The target was the SAV-6107-like HEPN domain-containing protein from Streptomyces, and the binder was a nanobody. The site posed a problem of mixed chemistry. Its helices presented acidic and basic side chains close together, with only small nonpolar patches between them, and neighboring loops added exposed backbone. A binder therefore had to satisfy charged and polar groups while still covering the little greasy surface available. All structures and binding outcomes described here were computed from models, not measured, and are best read as predictions.

Target sequence: MRAEAPVHRWPDVGRMVDWRSADALVLTADSVLNRAVEAPPARELVEERSRRLRRGLGEWCEVFAGATHPGARALVRAGRRRVSRPEGGGGEENAWLVLRQVAALVRGFHDLAVRLRGHEGAESP

Starting nanobody sequence: EVQLVESGGGVVQPGGSLRLSCVASRITLSTTGMAWYRQTPGNQRDWLATILSSGNTNYADSVKGRFTVSRDNAKNTVYLQMNSLRPEDTALYYCRDMSYGYWGQGTLVTVSS

Folding the sequences together gives this model.
């Protein structure tokens, strides 16, 4: 049984975001996404980026856990699947592709949070 | 099912301090974000602070610098240290888990001469 949700469609989520950390994390996500898919970086860099981005993705899923908007809920479901699984479990190329998917989710959460920040001057709908 | 129990509320003079506790059962706080809210009569619950499972914290502007959220994973407990209390801090204080969205029952804080 789920606990009762807040009344608002977006319960304070824009105010909950630590923007300094969020902005730094999305720069990391962008560095992954801007690299050509067929040119993975060194394994050690893939592993380091994976730890940072997966930790941050988990934090985004925690921030948006109570969201009622279908798009946010879809991001949370996808993010939880990536956080709960090892780096693909099969070889370095798979780990790179999974890392890119994690980075895309981090970018998606950041974009969503920015839209909500634009609404902070008004009450929730 | 998940249960959250707040405690530590009471009556305190302006400028005083209180430490609230929220003890969780049936969820592990080391993997769960937690938040504090407060509610005055006739109003919606207002967000105050969040502590994520990573230890990262964030605060509403109205309480920054006066309130500090922390956690003790061994005791499955989160805390809200409230300093420099003012009469407008009088409210029912709630904790909420961010994984399932359960609320505690609340603990009353009254700041009054």
């Amino acid at each position: 049984m789920r606990a009762e949700a807040p009344v608002h469609r977006w319960p304070d989520v824009g105010r909950m975001v630590d923007w300094r950390s969020a902005d730094a994390l999305v720069l990391t996500a962008d560095s992954v996404l801007n690299r050509a898919v067929e040119a993975p970086p060194a394994r050690e860099l893939v592993e380091e980026r994976s730890r940072r981005l997966r930790r941050g993705l988990g934090e985004w899923c925690e921030v948006f856990a109570g969201a009622t908007h279908p798009g946010a809920r879809a991001l949370v479901r996808a993010g939880r699947r990536r956080v709960s699984r090892p780096e693909g479990g099969g070889g370095e190329e798979n780990a790179w592709l999974v890392l890119r998917q994690v980075a895309a989710l981090v970018r998606g959460f950041h974009d969503l949070a920015v839209r909500l920040r634009g609404h902070e001057g008004a009450e929730s709908p | 099912e998940v249960q959250l129990v707040e405690s530590g509320g009471g009556v305190v003079q302006p400028g005083g301090s209180l430490r609230l506790s929220c003890v969780a059962s049936r969820i592990t706080l080391s993997t769960t974000g937690m938040a504090w809210y407060r509610q005055t009569p006739g109003n919606q619950r207002d967000w105050l602070a969040t502590i994520l499972s990573s230890g990262n914290t964030n605060y509403a502007d109205s309480v920054k610098g006066r309130f500090t959220v922390s956690r003790d994973n061994a005791k499955n407990t989160v805390y809200l240290q409230m300093n420099s209390l003012r009469p407008e801090d009088t409210a029912l204080y709630y904790c909420r888990d961010m994984s399932y969205g359960y609320w505690g029952q609340g603990t009353l804080v009254t700041v009054s001469s």

Residues are numbered sequentially along each chain. In the starting model, CDR2 of the binder did most of the work. Ser53 hydrogen-bonded to the target's Glu62 through both backbone and side chain, Ser54 and Asn56 hydrogen-bonded to Glu59, and Leu52 lay against Glu59, Glu62 and Val63. The side chain of Asn58 reached the target backbone at Arg15, Met16 and Val17. In the framework, Asp46 formed a salt bridge with Arg15, and Trp47 covered Arg15 and Met16. The backbone of Gly33 in CDR1 hydrogen-bonded to Glu62, while in CDR3 Arg96 met Pro6 and Met98 met Val63.

Each step below started from the best design so far, and its mutations were carried forward only if predicted binding improved.

## Step 1: Ser54Ile and Tyr102Gln

Ser54Ile in CDR2 was paired with Tyr102Gln in CDR3, and the calculation strongly disfavored the pair. Ser54 had hydrogen-bonded to the target's Glu59, whereas Tyr102 had only grazed Met1 and Arg2. Neither new side chain could be placed reliably. Isoleucine cannot replace serine's hydrogen bond, which probably contributed.

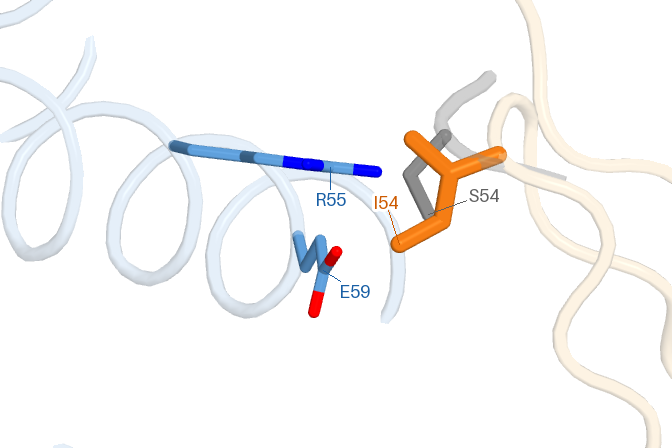
Ser54Ile, with the old side chain in gray, the new one in orange and the target's Arg55 and Glu59 in blue. Each close-up shows one of several predicted models, with close polar atoms joined by dashes; the description keeps to bonds found in a majority of the models.

## Step 2: Ser53Pro and Asn56Ser

Two CDR2 mutations, Ser53Pro and Asn56Ser, were combined, and predicted binding was greatly reduced. Ser53 had held the target's Glu62 through backbone and side chain, and Asn56 had hydrogen-bonded to Glu59. The variant's model was too uncertain to show what replaced these contacts. Proline has no hydroxyl and stiffens the backbone, a likely handicap where both had been in use.

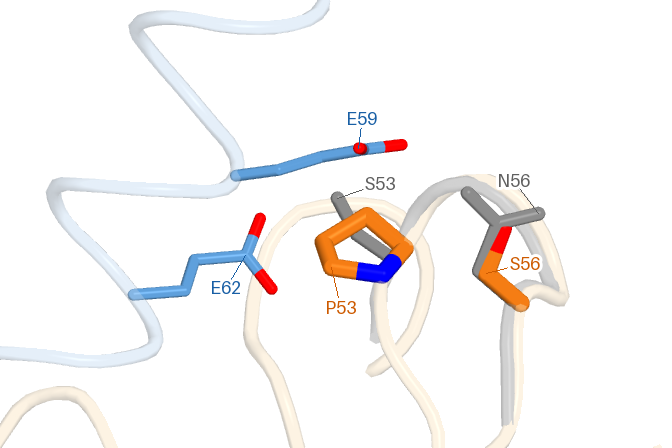
Ser53Pro and Asn56Ser near the target's Glu59 and Glu62, with the variant laid onto the earlier design's pose.

## Step 3: Thr31Tyr, Ser54Tyr and Tyr100Gln

This step joined Thr31Tyr in CDR1, Ser54Tyr in CDR2 and Tyr100Gln in CDR3. The combination was predicted to weaken binding severely. Thr31 had no lasting contact and Tyr100 only a marginal one with the target's Ala3, so Ser54, bound to Glu59, was the main contact at stake. No trustworthy arrangement emerged for the new residues. A bulky ring may have fitted poorly where a small hydroxyl had sat.

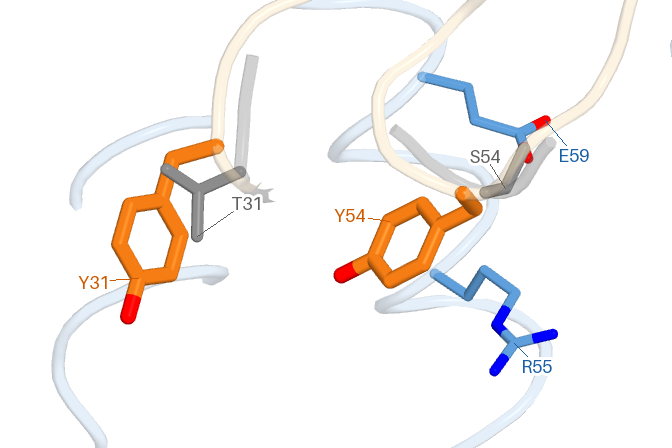
Ser54Tyr and Thr31Tyr, with the target's Arg55 and Glu59.

## Step 4: Ser54Tyr and Arg96Tyr

Ser54Tyr was tested again, now with Arg96Tyr in CDR3, and was again strongly disfavored by the calculation. The design put at risk the hydrogen bond from Ser54 to the target's Glu59 and the contact of Arg96 with Pro6. The new interface could not be modeled with confidence. The size of tyrosine at position 54 remained a plausible difficulty, though the partner mutation prevented a firm assignment.

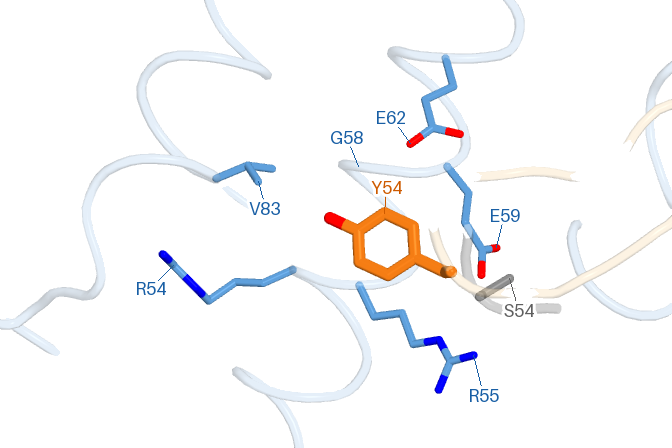
Ser54Tyr beside the target's Arg55, Glu59 and Glu62.

## Step 5: Thr50Phe and Arg96Asn

Thr50Phe in CDR2 accompanied Arg96Asn in CDR3, and together they were favored by the calculation, becoming the best design so far. Thr50 had only brushed the target's Met16, while Phe50 lay against Met16 and Val63. Asn96 gave up the contact with Pro6, the pose shifted, and Met98 lost its packing against Val63. The larger nonpolar surface of phenylalanine probably suited this greasy patch, but the two mutations were not separated.

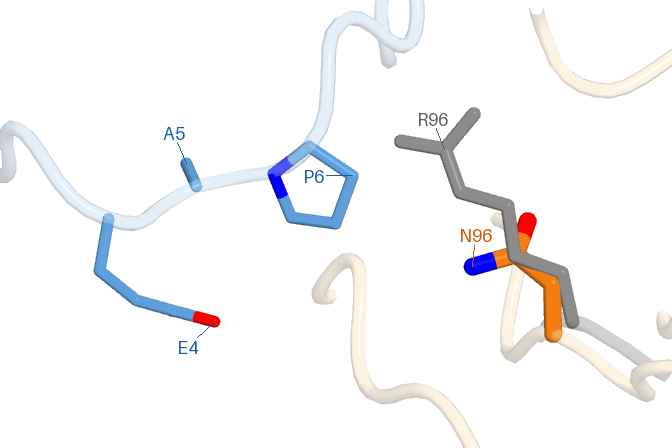
Arg96Asn near the target's Glu4, Ala5 and Pro6.

## Step 6: Leu52Tyr, Ser54Lys and Met98His

Leu52Tyr and Ser54Lys in CDR2 were joined by Met98His in CDR3, and predicted binding fell sharply. Tyr52 kept leucine's contacts with the target's Glu59, Glu62 and Val63. His98 gained hydrogen bonds at Val63 and Gly66 and contact with Met16, and Phe50 reached Glu62. Against these gains, Lys54 lost the hold on Glu59, and the Gly33 backbone bond to Glu62 disappeared. Those losses may have outweighed the new contacts.

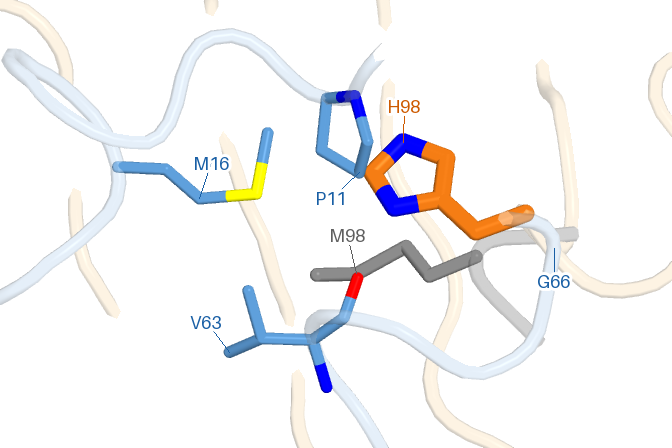
Met98His near the target's Met16, Val63 and Gly66, with the old binder laid onto the new pose.

## Step 7: Ser53Arg and Ser99Tyr

Ser53Arg in CDR2 and Ser99Tyr in CDR3 were introduced together, and the pair was disfavored, though less severely than the earlier failures. Arg53 kept its backbone bond to the target's Glu62 and added a salt bridge. Tyr99 covered Arg80, which Ser99 had hardly met. Ser54 lost its packing against Glu59, but on balance the contacts did not explain the decline.

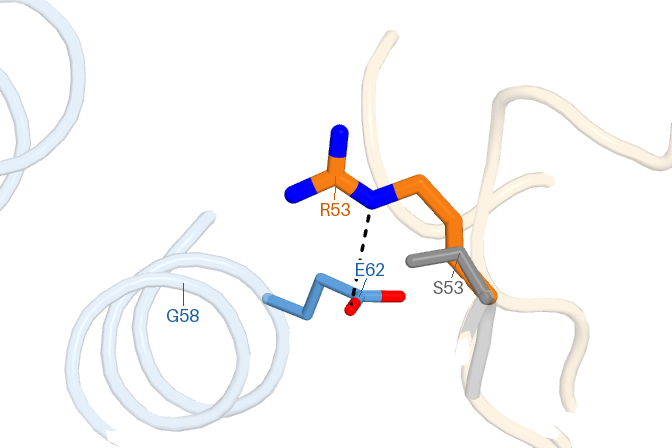
Ser53Arg beside the target's Gly58 and Glu62.

## Step 8: Thr57Ile, Asn96Arg and Ser99Tyr

Ser99Tyr returned with Thr57Ile in CDR2 and Asn96Arg, which restored the original CDR3 residue. Predicted binding was improved, and all three mutations were carried forward. The side chain of Arg96 now hydrogen-bonded to the target's backbone at Ala65. Tyr99 packed against Arg80 and bonded to it through its own backbone, and Met98 gained contact with Glu62. Position 57 made no steady contact before or after. The broad aromatic side chain of Tyr99 probably helped cover Arg80, although its separate effect was not isolated.

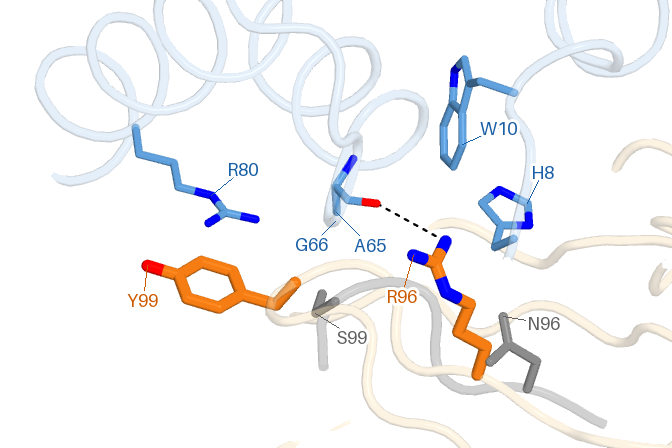
Ser99Tyr and Asn96Arg near the target's Ala65 and Arg80.

## Step 9: Leu52Arg and Ser54Asp

Leu52Arg and Ser54Asp, both in CDR2, were tried together and were predicted to weaken binding substantially. Leu52 had rested on the target's Glu59 and Glu62, and Ser54 had hydrogen-bonded to Glu59. The model offered no dependable view of the replacements. Aspartate would have brought negative charge near Glu59, so repulsion was a reasonable suspicion.

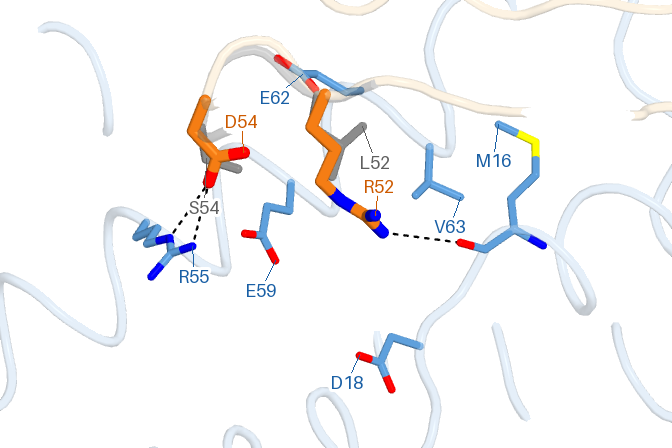
Leu52Arg and Ser54Asp near the target's Glu59, Glu62 and Val63.

## Step 10: Phe50Val, Met98His and Tyr99Trp

Phe50Val in CDR2 was combined with Met98His and Tyr99Trp in CDR3, a set strongly disfavored by the calculation. In the best design so far, these positions covered the target's Met16, Glu62 and Arg80 respectively. Their replacements had no reliably predicted placement. Valine is smaller than phenylalanine and would probably have covered less of Met16.

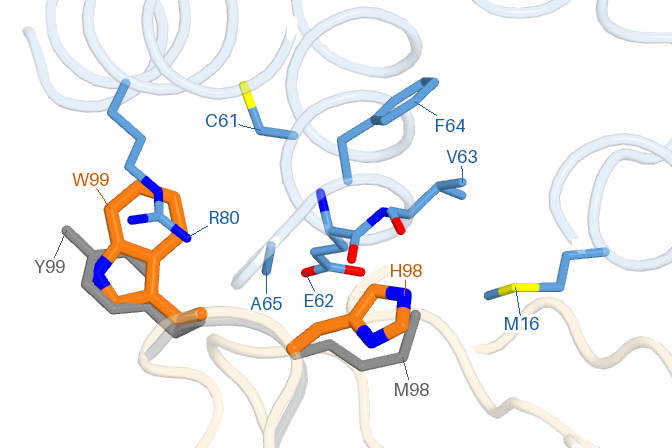
Tyr99Trp and Met98His near the target's Glu62 and Arg80, with the variant laid onto the earlier design's pose.

## Step 11: Asn56Leu and Arg96Ser

Asn56Leu in CDR2 and Arg96Ser in CDR3 were made together, and predicted binding was markedly reduced. Asn56 had hydrogen-bonded to the target's Glu59, and the Arg96 side chain to the backbone of Ala65. What followed could not be resolved confidently. Leucine cannot form a side-chain hydrogen bond, a probable disadvantage beside an acid.

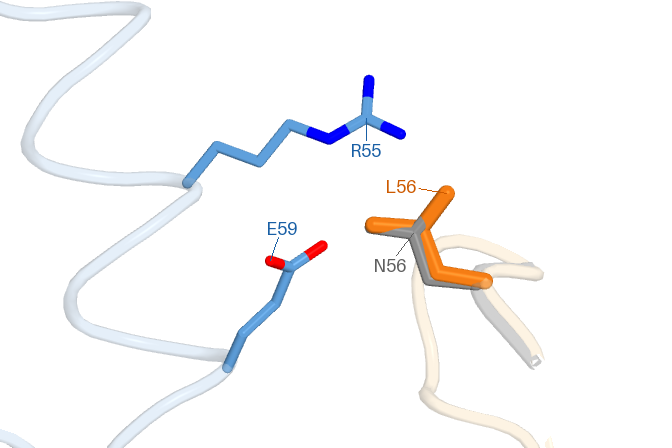
Asn56Leu beside the target's Arg55 and Glu59, with the variant laid onto the earlier design's pose.

## Step 12: Ser54Tyr, Arg96Ser and Met98Asn

Ser54Tyr in CDR2 was grouped with Arg96Ser and Met98Asn in CDR3, and the calculation placed the trio far below the best design so far. The contacts in question were those of Ser54 with the target's Glu59, Arg96 with the Ala65 backbone and Met98 with Glu62. Their fate was unclear in the model. Loss of serine's compact hydroxyl may again have mattered, but no single mutation could be blamed.

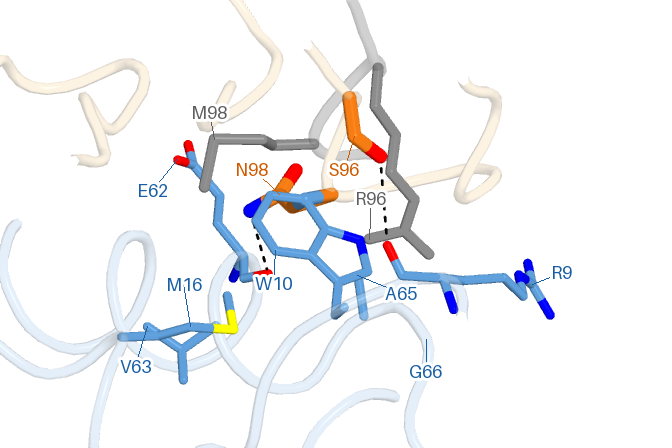
Met98Asn and Arg96Ser near the target's Glu62, Val63 and Ala65.

## Step 13: Gly33Tyr, Met98Ile and Tyr99Gln

Gly33Tyr in CDR1 was combined with Met98Ile and Tyr99Gln in CDR3. The set was predicted to weaken binding by a large margin. Gly33 had sat lightly against the target's Glu62, Met98 had also touched that residue, and Tyr99 had engaged Arg80. None of the substitutes settled into a credible position. Replacing glycine with a large aromatic residue probably caused crowding.

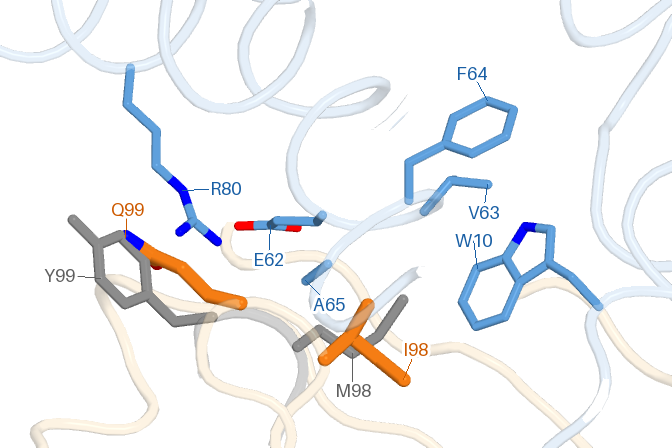
Met98Ile and Tyr99Gln near the target's Glu62 and Arg80, with the variant laid onto the earlier design's pose.

## Step 14: Asn58Arg and Arg96Met

Asn58Arg in CDR2 and Arg96Met in CDR3 were tested as a pair. The calculation favored them, and both entered the best design so far. Asn58 had used its side chain to bond to the target's backbone at Met16. Arg58 bonded at both Arg15 and Met16 and lay against Asp18. Met96 lost the bond at Ala65, and Trp47 lost contact with Asp12. Arginine's length and positive charge plausibly suited the backbone and nearby Asp18.

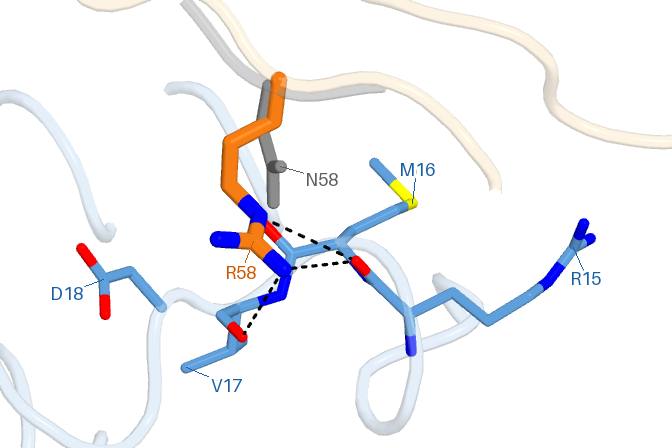
Asn58Arg near the target's Arg15, Met16 and Asp18.

## Step 15: Ser53Lys and Met98Asn

Ser53Lys in CDR2 was paired with Met98Asn in CDR3, and predicted binding was greatly reduced. Lys53 kept only the backbone bond to the target's Glu62. Asn98 still touched Glu62 and gained a backbone bond to Arg80. Elsewhere, Ser54 lost its hydrogen bond to Glu59, and Arg58 its bond to the Arg15 backbone. The loss of several polar contacts probably outweighed the single gain.

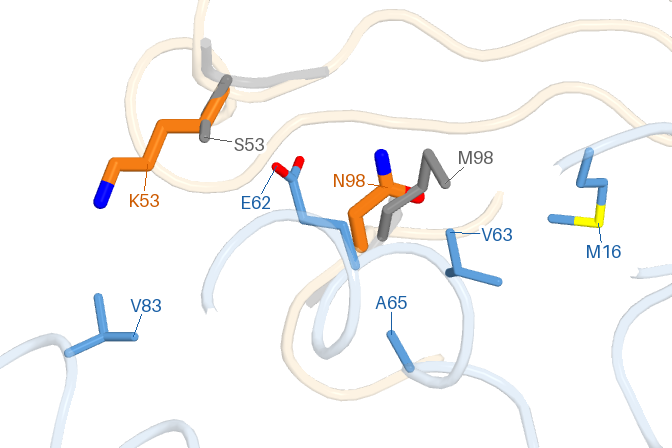
Met98Asn and Ser53Lys near the target's Glu62 and Val63.

## Step 16: Thr32Tyr, Ser53His and Met98Lys

Thr32Tyr in CDR1, Ser53His in CDR2 and Met98Lys in CDR3 were combined, and the result was strongly disfavored. All three original residues had met the target's Glu62, Thr32 only faintly and Ser53 through two kinds of hydrogen bond. The replacements could not be positioned with confidence. Histidine's larger ring may have disturbed the compact arrangement around Ser53.

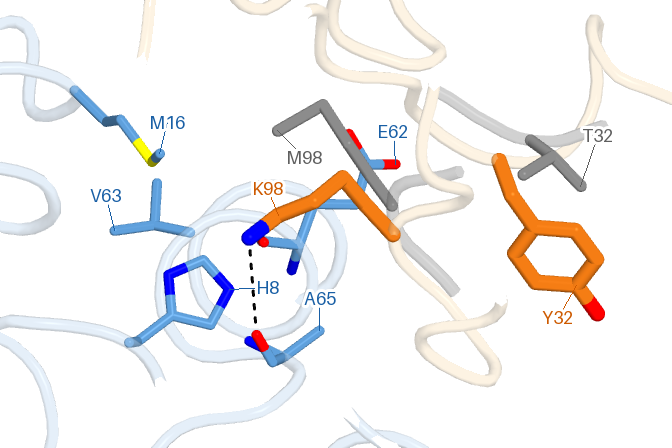
Met98Lys and Thr32Tyr near the target's Met16, Glu62 and Val63.

## Step 17: Phe50Asn, Ser54Asp and Asn56Gly

Three CDR2 mutations, Phe50Asn, Ser54Asp and Asn56Gly, were made at once, and they were predicted to weaken binding severely. Phe50 had covered the target's Met16, while Ser54 and Asn56 had both hydrogen-bonded to Glu59. The new contacts remained undetermined. Glycine has no side chain with which to replace asparagine's bond, a likely part of the loss.

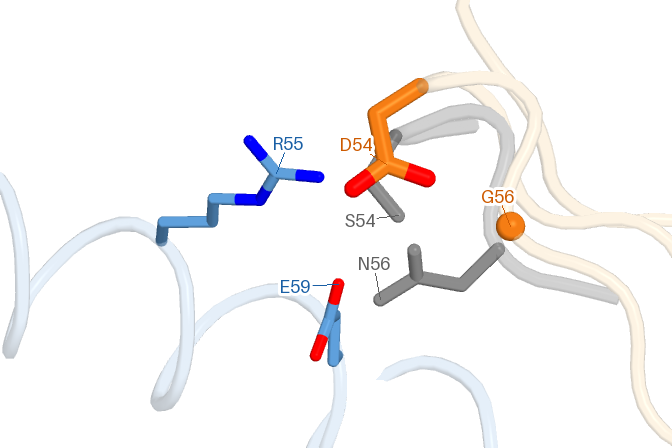
Ser54Asp and Asn56Gly beside the target's Arg55 and Glu59, with the variant laid onto the earlier design's pose.

## Step 18: Phe50Thr and Arg58Asn

Phe50Thr and Arg58Asn restored the starting residues at two CDR2 positions, and predicted binding dropped sharply. Thr50 made only slight contact with the target's Met16. Asn58 kept a bond to the Met16 backbone but lost those at Arg15 and the contact with Asp18. The pose shifted, bringing Trp47 to Asp12 and Trp103 to Pro6. These gains apparently did not compensate for the smaller side chains.

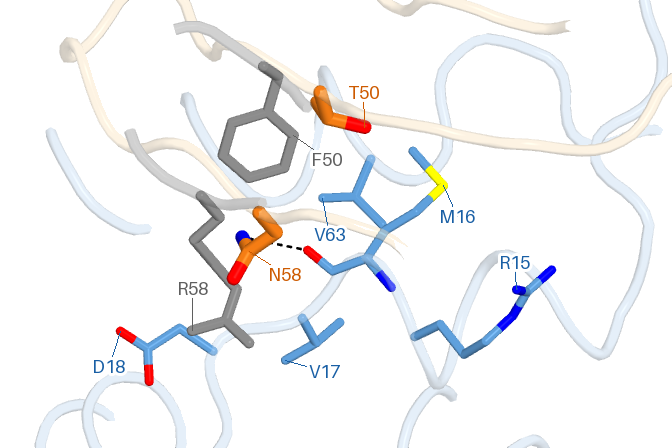
Arg58Asn and Phe50Thr near the target's Arg15, Met16 and Asp18.

## Step 19: Gly33Ser, Asn56Lys and Tyr99Glu

Gly33Ser in CDR1, Asn56Lys in CDR2 and Tyr99Glu in CDR3 were introduced together, and the calculation strongly disfavored them. Gly33 had bonded to the target's Glu62 through its backbone, Asn56 to Glu59, and Tyr99 had both bonded to and covered Arg80. Lys56 and Glu99 each brought a charge opposite to that of the nearby target residue, yet no convincing interface was predicted. The available contacts did not explain why.

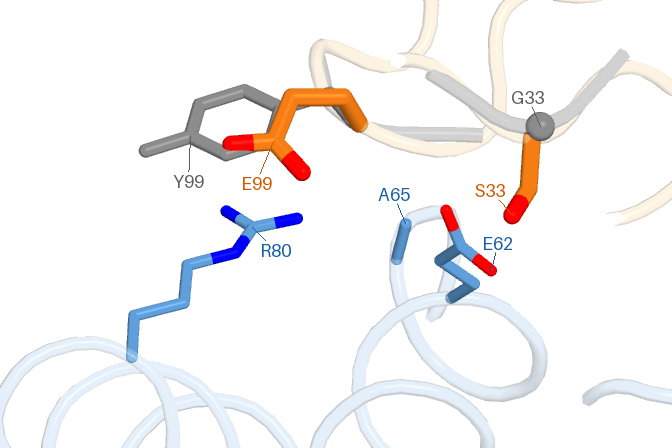
Tyr99Glu and Gly33Ser near the target's Glu62, Ala65 and Arg80, with the variant laid onto the earlier design's pose.

## The resulting design

The best design was the one reached in Step 14. It carried Thr50Phe, Thr57Ile, Asn58Arg, Arg96Met and Ser99Tyr, and its predicted binding was far better than that of the starting nanobody.

Final nanobody sequence: EVQLVESGGGVVQPGGSLRLSCVASRITLSTTGMAWYRQTPGNQRDWLAFILSSGNIRYADSVKGRFTVSRDNAKNTVYLQMNSLRPEDTALYYCMDMYYGYWGQGTLVTVSS

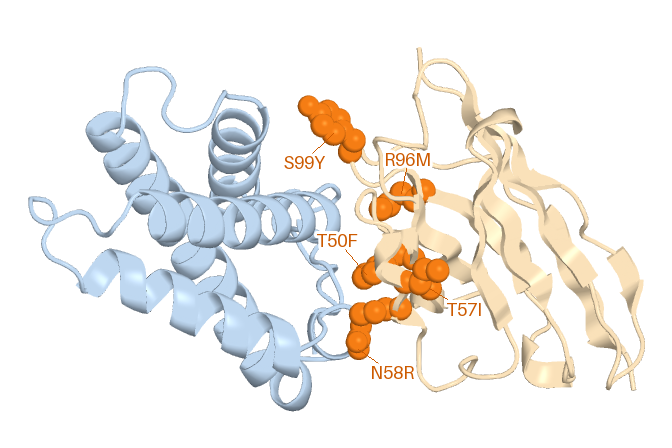
The whole final complex, with the target in pale blue, the binder in pale orange and the side chains that differ from the start as orange spheres.

## What this target wants from a binder

The predictions favor a CDR2 that meets the target's acidic helix with small, polar side chains. Ser53 and Ser54 served Glu62 and Glu59, and Asn56 also bonded to Glu59. Every set that altered any of them was disfavored, including those that added positive charge, so opposite charge alone is a poor guide here. Leu52 is also best kept, since both sets that changed it failed.

Beside this polar row, position 50 favors a large aromatic residue over Met16, and position 58 favors a long, positively charged one that reaches the backbone at Arg15 and Met16. Restoring both starting residues together was strongly disfavored, which supports the pair without dividing the credit.

In CDR3, Tyr99 is favored against Arg80, although it also appeared in one disfavored pair. Met98 is best left alone, as even isoleucine appeared in a failed set. Position 96 looks more tolerant: asparagine, arginine and methionine all occurred in improved designs. Gly33 should stay small, with its backbone free to meet Glu62.

The main things to avoid are bulk at position 54, loss of the polar side chains at 53 and 56, and smaller residues at 50. Because every step combined mutations, these remain patterns in the predictions, not proven effects of single residues.